Designing a minibinder against a Zymomonas mobilis response regulator receiver protein

The surface this binder covers is made of two helices and the loop that leads into one of them. It belongs to a response regulator receiver protein from Zymomonas mobilis, and it is largely aliphatic, with polar and charged side chains scattered among the leucines, isoleucines and valine. All structures and outcomes here are computed, and no experiment supports any statement about binding.

Target sequence: MASRILIVEDNELNLKLFCDLLRAHNFEVEPVRDGRGMLERAQNFMPELIIMDIQLPHVSGLELITQLKKTERLCHIPVMAVTAYAAPEDEQKIRQAGATSYIAKPISVIRFLEAVKALI

Starting binder, 94 residues: MKTLEEKLERAEKIFKDNLELMKRNKPPRSEKVEIFKQLIELFEEVFGDDDGDGDGPPSSPVIDTVIKYFINIAFNYYPDDDDVKYLKKIFKKI

On the target, one helix presents Leu13, Lys16, Leu17, Asp20, Leu21, Ala24 and His25. The loop supplies Pro106, Ile107 and Ser108, and the helix after it begins with Val109 and Ile110. The binder meets this surface with its helices 1 and 4. Each variant is built on the best design up to that point, which I call the working design, and is compared with it.

Variant 1. Glu5→Tyr and Glu12→Gln are made together in binder helix 1. Glu5 forms a salt bridge with target Lys117, while Glu12 lies against target Ser108 and hydrogen-bonds to it and to the backbone of Val109 and Ile110. The pair is expected to hurt badly and is dropped. The variant cannot be placed on the target with confidence, so there are no new contacts to read. A carboxylate suits the free backbone NH groups at the start of a helix, and a neutral amide is probably a poorer partner. The salt bridge is also forfeited, so neither replacement can be blamed alone.

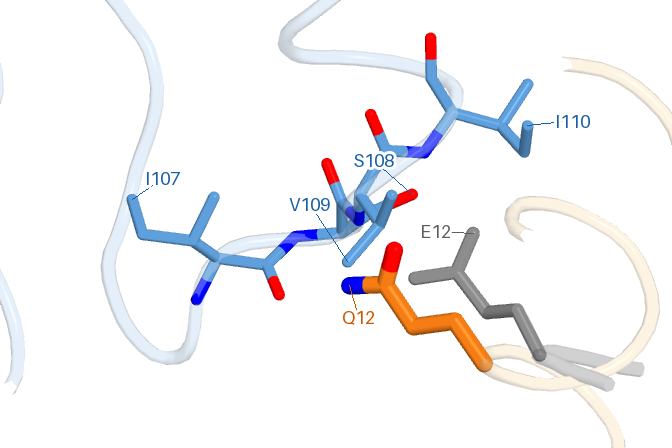
Glu12→Gln laid onto the earlier design's pose, with the old side chain in gray, the new one in orange, and target Ile107, Ser108, Val109 and Ile110 in blue. Only one of the repeated predictions is pictured each time, with dashes for its possible hydrogen bonds; a bond that most other predictions lack is treated as absent in the text.

Variant 2. Leu8→Phe changes a residue in binder helix 1 that rests on target Val109. By the score, the result is far inferior, and leucine stays. No reliable pose emerges. Both side chains are hydrophobic, so shape is the likely issue: a broad, rigid ring may not fit where the branched leucine does.

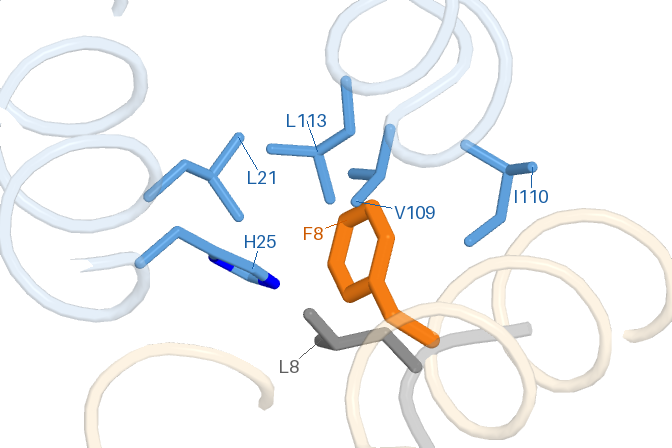
Leu8→Phe superimposed on the earlier pose, with target Leu21, His25, Val109, Ile110 and Leu113.

Variant 3. Leu4→Ile alters a residue near the start of binder helix 1 that only grazes target Ala24 and His25. This is expected to hurt a great deal and is not kept. The binder's placement becomes uncertain, which such light contacts hardly explain. Isoleucine branches next to the backbone and is less favorable in a helix than leucine, so the cost may lie within the binder.

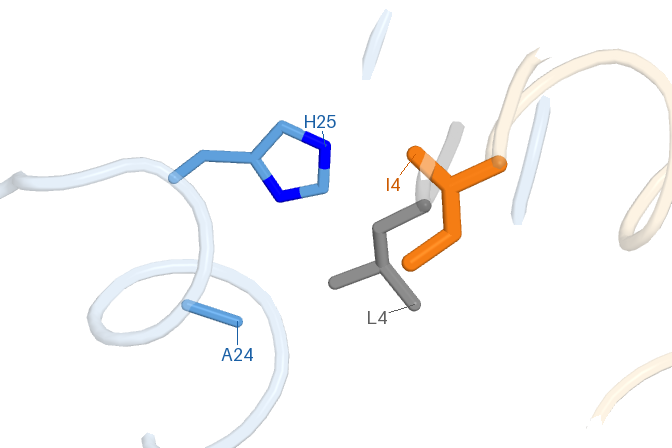
Leu4→Ile beside target Ala24 and His25.

Variant 4. Asn18→Leu in binder helix 1 comes with Pro61→Glu in helix 4. Asn18 has no lasting contact with the target, and Pro61 just brushes target Asp20. The variant is far inferior by the score, so both are discarded. It yields no trustworthy pose. Glutamate could be repelled by Asp20, and losing proline could loosen the local backbone, but an effect of Leu18 on the fold cannot be excluded.

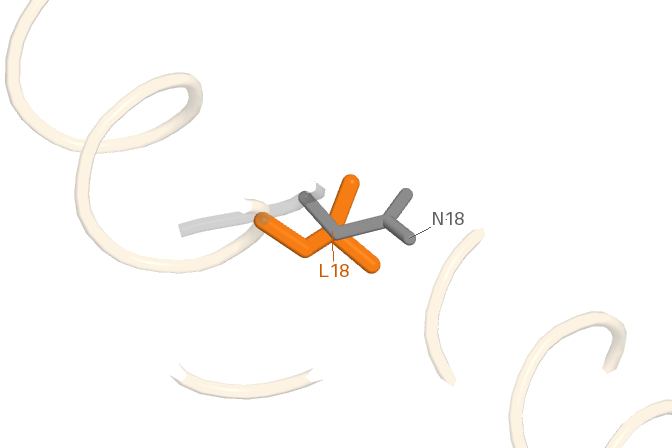
Asn18→Leu overlaid on the earlier pose, with no target residue near enough to draw.

Variant 5. Lys26→Gly removes a side chain from a binder loop that makes no steady contact with the target. The replacement is expected to hurt, plainly though less than the preceding ones, and lysine is retained. The complex is no longer modelled with confidence. Contacts offer no explanation, although glycine might make the loop after helix 1 too flexible.

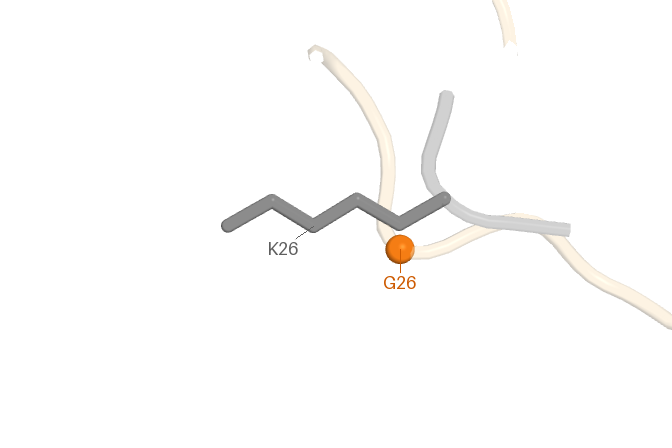
Lys26→Gly on the earlier design's pose, with no target residue within drawing range.

Variant 6. Leu42→Lys in binder helix 2 is paired with Asp53→Gly in helix 3. Neither original residue is in steady contact with the target. The combination is superior by the score and becomes the working design. The new residues also stay off the target, so direct contacts do not account for the gain. Both replacements make this acidic part of the binder less negative, which might suit its fold, but their contributions cannot be separated.

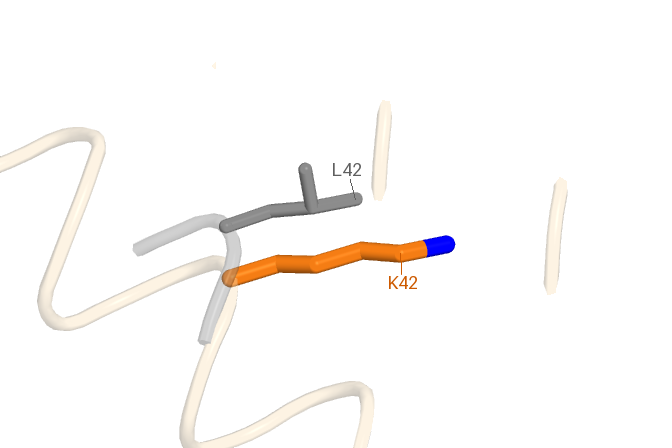
Leu42→Lys, with no target residue close enough to show.

Variant 7. Val62→Ala in binder helix 4 is combined with Pro79→Lys in a loop. Val62 sits against target Asp20, Leu21 and Ala24, whereas Pro79 has no regular partner on the target. Together they are expected to hurt severely, and neither is carried forward. No dependable pose is found. Alanine lacks the branches with which valine covers that stretch of helix, so lost packing is a reasonable guess, though removing the proline may also matter.

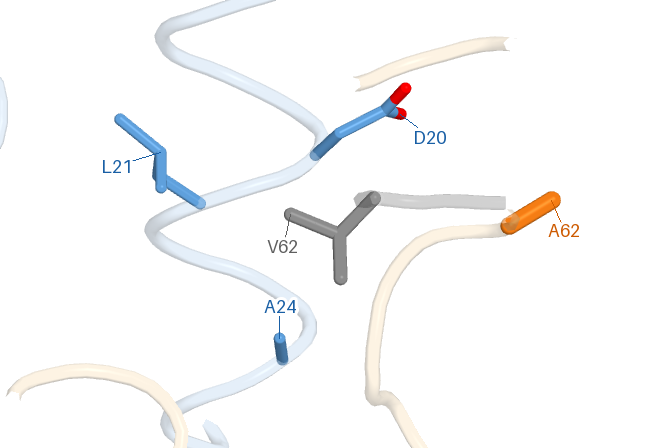
Val62→Ala laid onto the earlier pose, facing target Asp20, Leu21 and Ala24.

Variant 8. Val66→Met lengthens a side chain in binder helix 4 that lightly touches target Leu17 and Leu21. The score puts this variant far below the working design, so valine remains. The model cannot settle on a binding position. Light contact need not mean spare room, and methionine may be too long for the space between the helices.

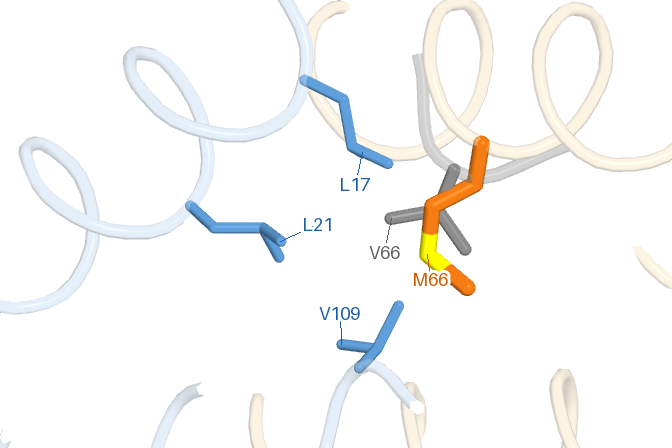
Val66→Met near target Leu17, Leu21 and Val109.

Variant 9. Glu9→Val in binder helix 1 is made alongside Tyr78→Phe in a loop. Glu9 leans on target Ile110. Tyr78, which touches target Leu13 in the starting model, has no steady contact in the working design. This pair is expected to help, and both replacements join the working design. Val9 still lies against Ile110, Phe78 has no steady target contact, and binder Glu5 gives up some packing against target His25. Valine plausibly suits an isoleucine neighbor better than a charged side chain does, but the loss of the Tyr78 hydroxyl could also contribute.

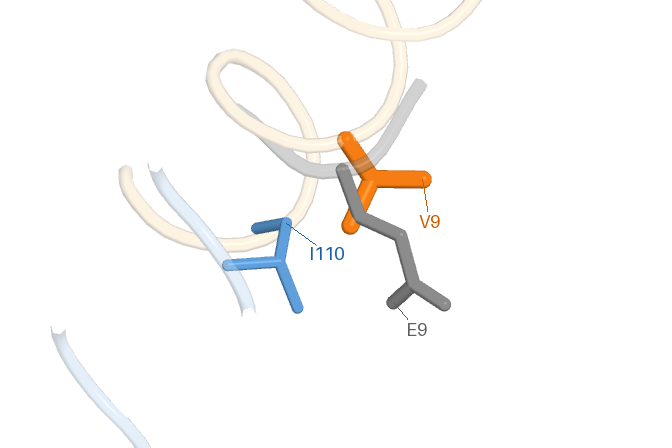
Glu9→Val next to target Ile110.

Variant 10. Leu8→Phe is tried on the updated working design, where binder Leu8 contacts both Leu21 and Val109 of the target. The variant is far inferior by the score and is set aside. As before, it has no convincing pose. The same result in two backgrounds strengthens the inference that this spot, between the two target helices, fits leucine better than an aromatic ring.

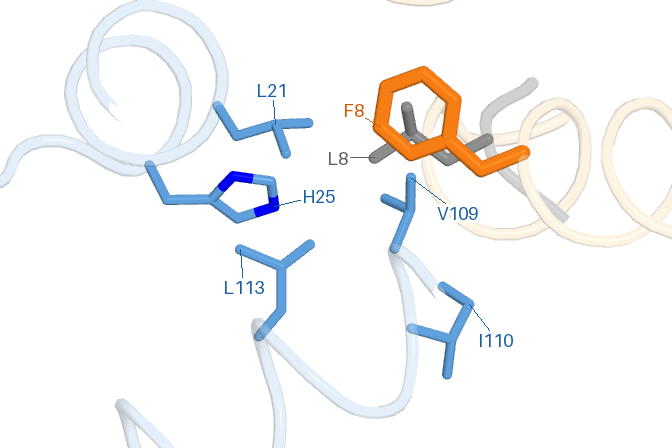
Leu8→Phe among target Leu21, His25, Val109, Ile110 and Leu113.

Variant 11. Glu5→Pro in binder helix 1 accompanies Ile73→Leu in helix 4. In the working design, Glu5 hydrogen-bonds to target His25, and Ile73 rests on target Pro106. The expected harm is large, and the working design stands. The binder is not confidently docked. Proline cannot make that side-chain hydrogen bond and may distort the helix, while leucine moves a branch farther from the backbone and could meet Pro106 differently. Either or both may be responsible.

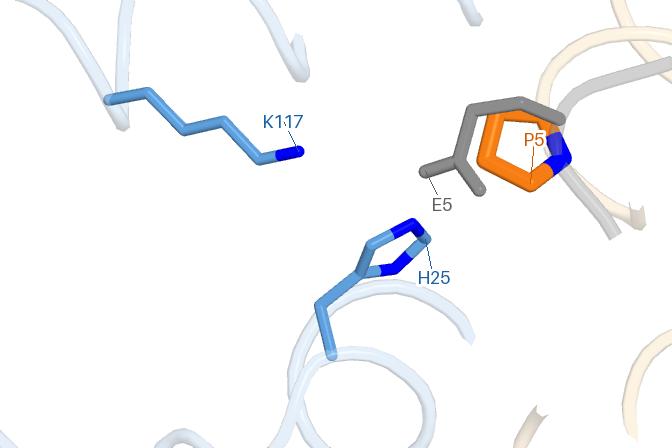
Glu5→Pro with target His25 and Lys117.

Variant 12. Glu12→Lys reverses the charge of the binder residue that bonds to target Ser108 and the backbone of Val109 and Ile110. On its own, this replacement is expected to hurt greatly, and glutamate is kept. No credible pose remains. Lysine's amino group cannot accept hydrogen bonds from backbone NH groups, and its charge is poorly matched to the partially positive start of a helix. This is the most direct evidence that the position needs an acceptor.

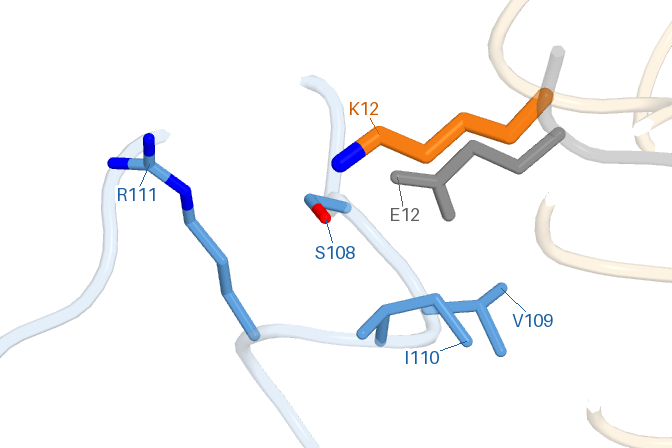
Glu12→Lys placed on the earlier pose, with target Ser108, Val109, Ile110 and Arg111.

Variant 13. Glu12→Ile is combined with Thr65→Asn in binder helix 4. Glu12 holds the same bonds around target Ser108, and Thr65 lies against target Lys16, Leu17 and Asp20, hydrogen-bonding to the aspartate. By the score the variant is much inferior, and it is not adopted. Its pose is too uncertain to interpret. Isoleucine might seem a match for Val109 and Ile110, but it probably leaves their backbone NH groups without a partner. Asn65 may add to the damage.

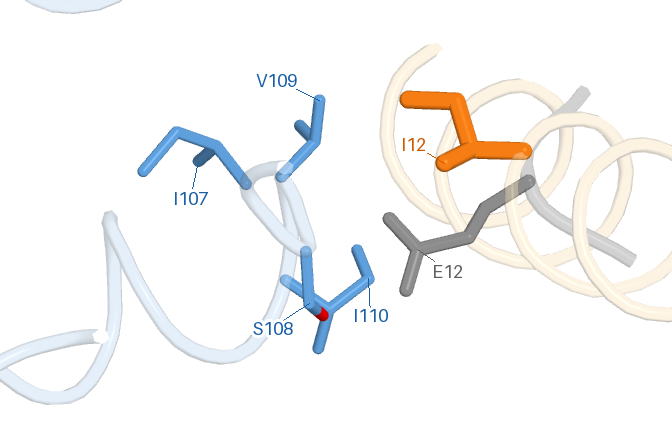
Glu12→Ile overlaid on the earlier pose, beside target Ile107, Ser108, Val109 and Ile110.

Variant 14. Glu12→Asp comes with Thr65→Asn, changing the same binder residues that bond to the target's Ser108 region and to its Asp20. This too is expected to hurt substantially, and both are left behind. Here, however, there is a pose to inspect. Asp12 keeps the hydrogen bonds to Ser108 and the backbone of Val109 and Ile110, and packs against those residues. Asn65 retains the Lys16 contact and the bond to Asp20, but no longer packs against Leu17 or Asp20. Binder Val62 also loses target Ala24, and binder Tyr69 loses target Leu13.

Only position 12 differs from variant 13, so the carboxylate appears to preserve the pose. The remaining deficit could come from aspartate's shorter reach, the loss of threonine's methyl group, or both.

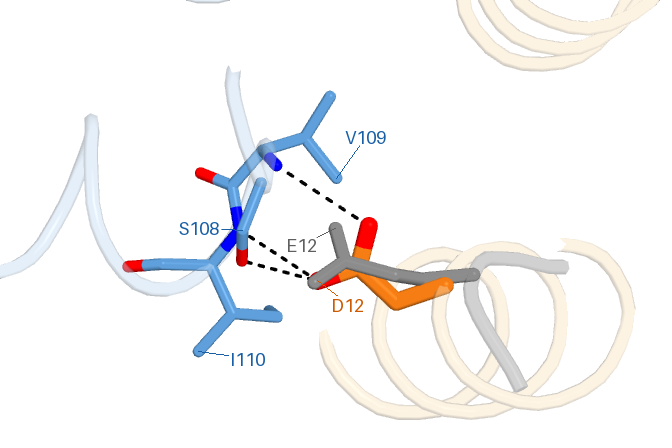
Glu12→Asp against target Ser108, Val109 and Ile110.

Variant 15. Thr65→Arg and Tyr69→Val fall a turn apart in binder helix 4. Thr65 contacts target Lys16, Leu17 and Asp20, while Tyr69 spans target Leu13, Leu17 and Ile107 and hydrogen-bonds to the Ile107 backbone. The pair proves far inferior by the score and is rejected. The prediction gives no firm placement. Valine has neither the reach nor the hydroxyl of tyrosine, and arginine, though it could pair with Asp20, is bulky and would sit near Lys16. Both are plausible causes.

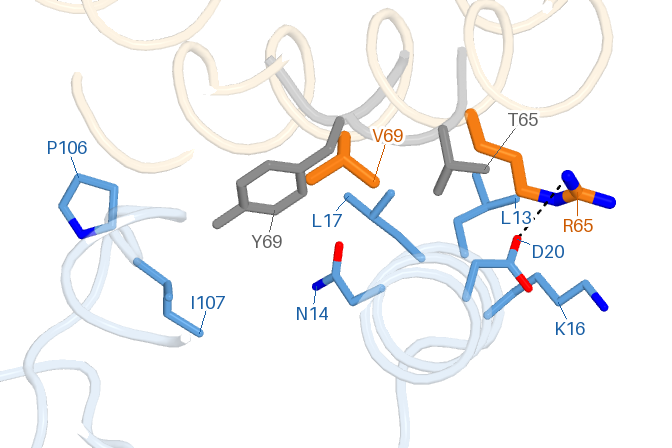
Thr65→Arg and Tyr69→Val, with target Leu13, Lys16, Leu17, Asp20, Pro106 and Ile107 among the residues drawn.

Variant 16. Ile73→Val trims a carbon from the residue in binder helix 4 that rests on target Pro106. The replacement is expected to help and enters the working design. Val73 keeps the Pro106 contact, so the gain is not explained by a new partner. Perhaps the shorter side chain, still branched next to the backbone, lets the helix sit more comfortably against the loop.

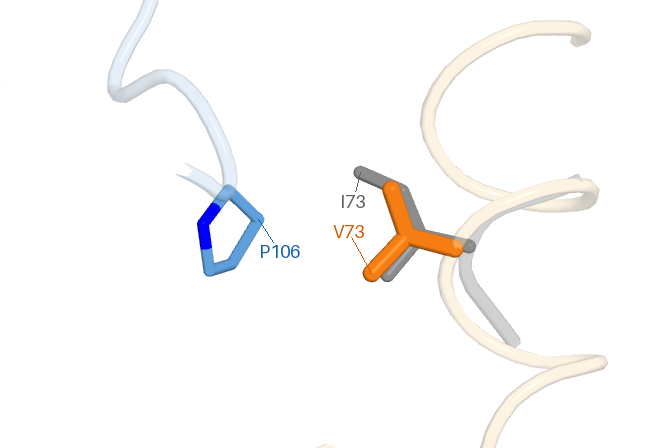
Ile73→Val beside target Pro106.

The best design overall is variant 16, which carries Glu9→Val, Leu42→Lys, Asp53→Gly, Ile73→Val and Tyr78→Phe. It is far superior to the starting binder by the score, and its interface is predicted with confidence.

Final binder: MKTLEEKLVRAEKIFKDNLELMKRNKPPRSEKVEIFKQLIEKFEEVFGDDDGGGDGPPSSPVIDTVIKYFINVAFNYFPDDDDVKYLKKIFKKI

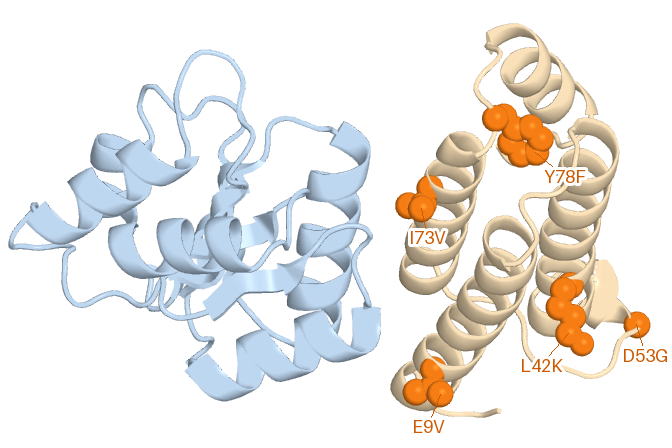
The whole final complex, with the target in pale blue, the binder in pale orange, and side chains that differ from the start as orange spheres.

For this target, the predictions favor a polar anchor surrounded by closely fitted hydrophobic side chains. In binder helix 1, the anchor is Glu12, bonded to target Ser108 and the backbone of Val109 and Ile110. Leu8 fits against target Leu21 and Val109, and Glu5 bonds to His25. Valine at position 9 looks suitable against Ile110, although it is tested only as part of a pair.

In binder helix 4, the predictions favor compact valines: Val62 against target Asp20, Leu21 and Ala24, Val66 against Leu17 and Val109, and Val73 against Pro106. Thr65 and Tyr69 each combine packing with a hydrogen bond, to Asp20 and the Ile107 backbone respectively, and Asn72 covers Leu13. The case for keeping Val62, Thr65, Tyr69 and Glu5 rests on their contacts and on paired replacements, so it is less certain.

The predictions argue against a positive charge at binder position 12, an aromatic ring at 8 and a long side chain at 66. They also disfavor isoleucine at 4 and glycine at 26, so residues with little or no target contact need care as well.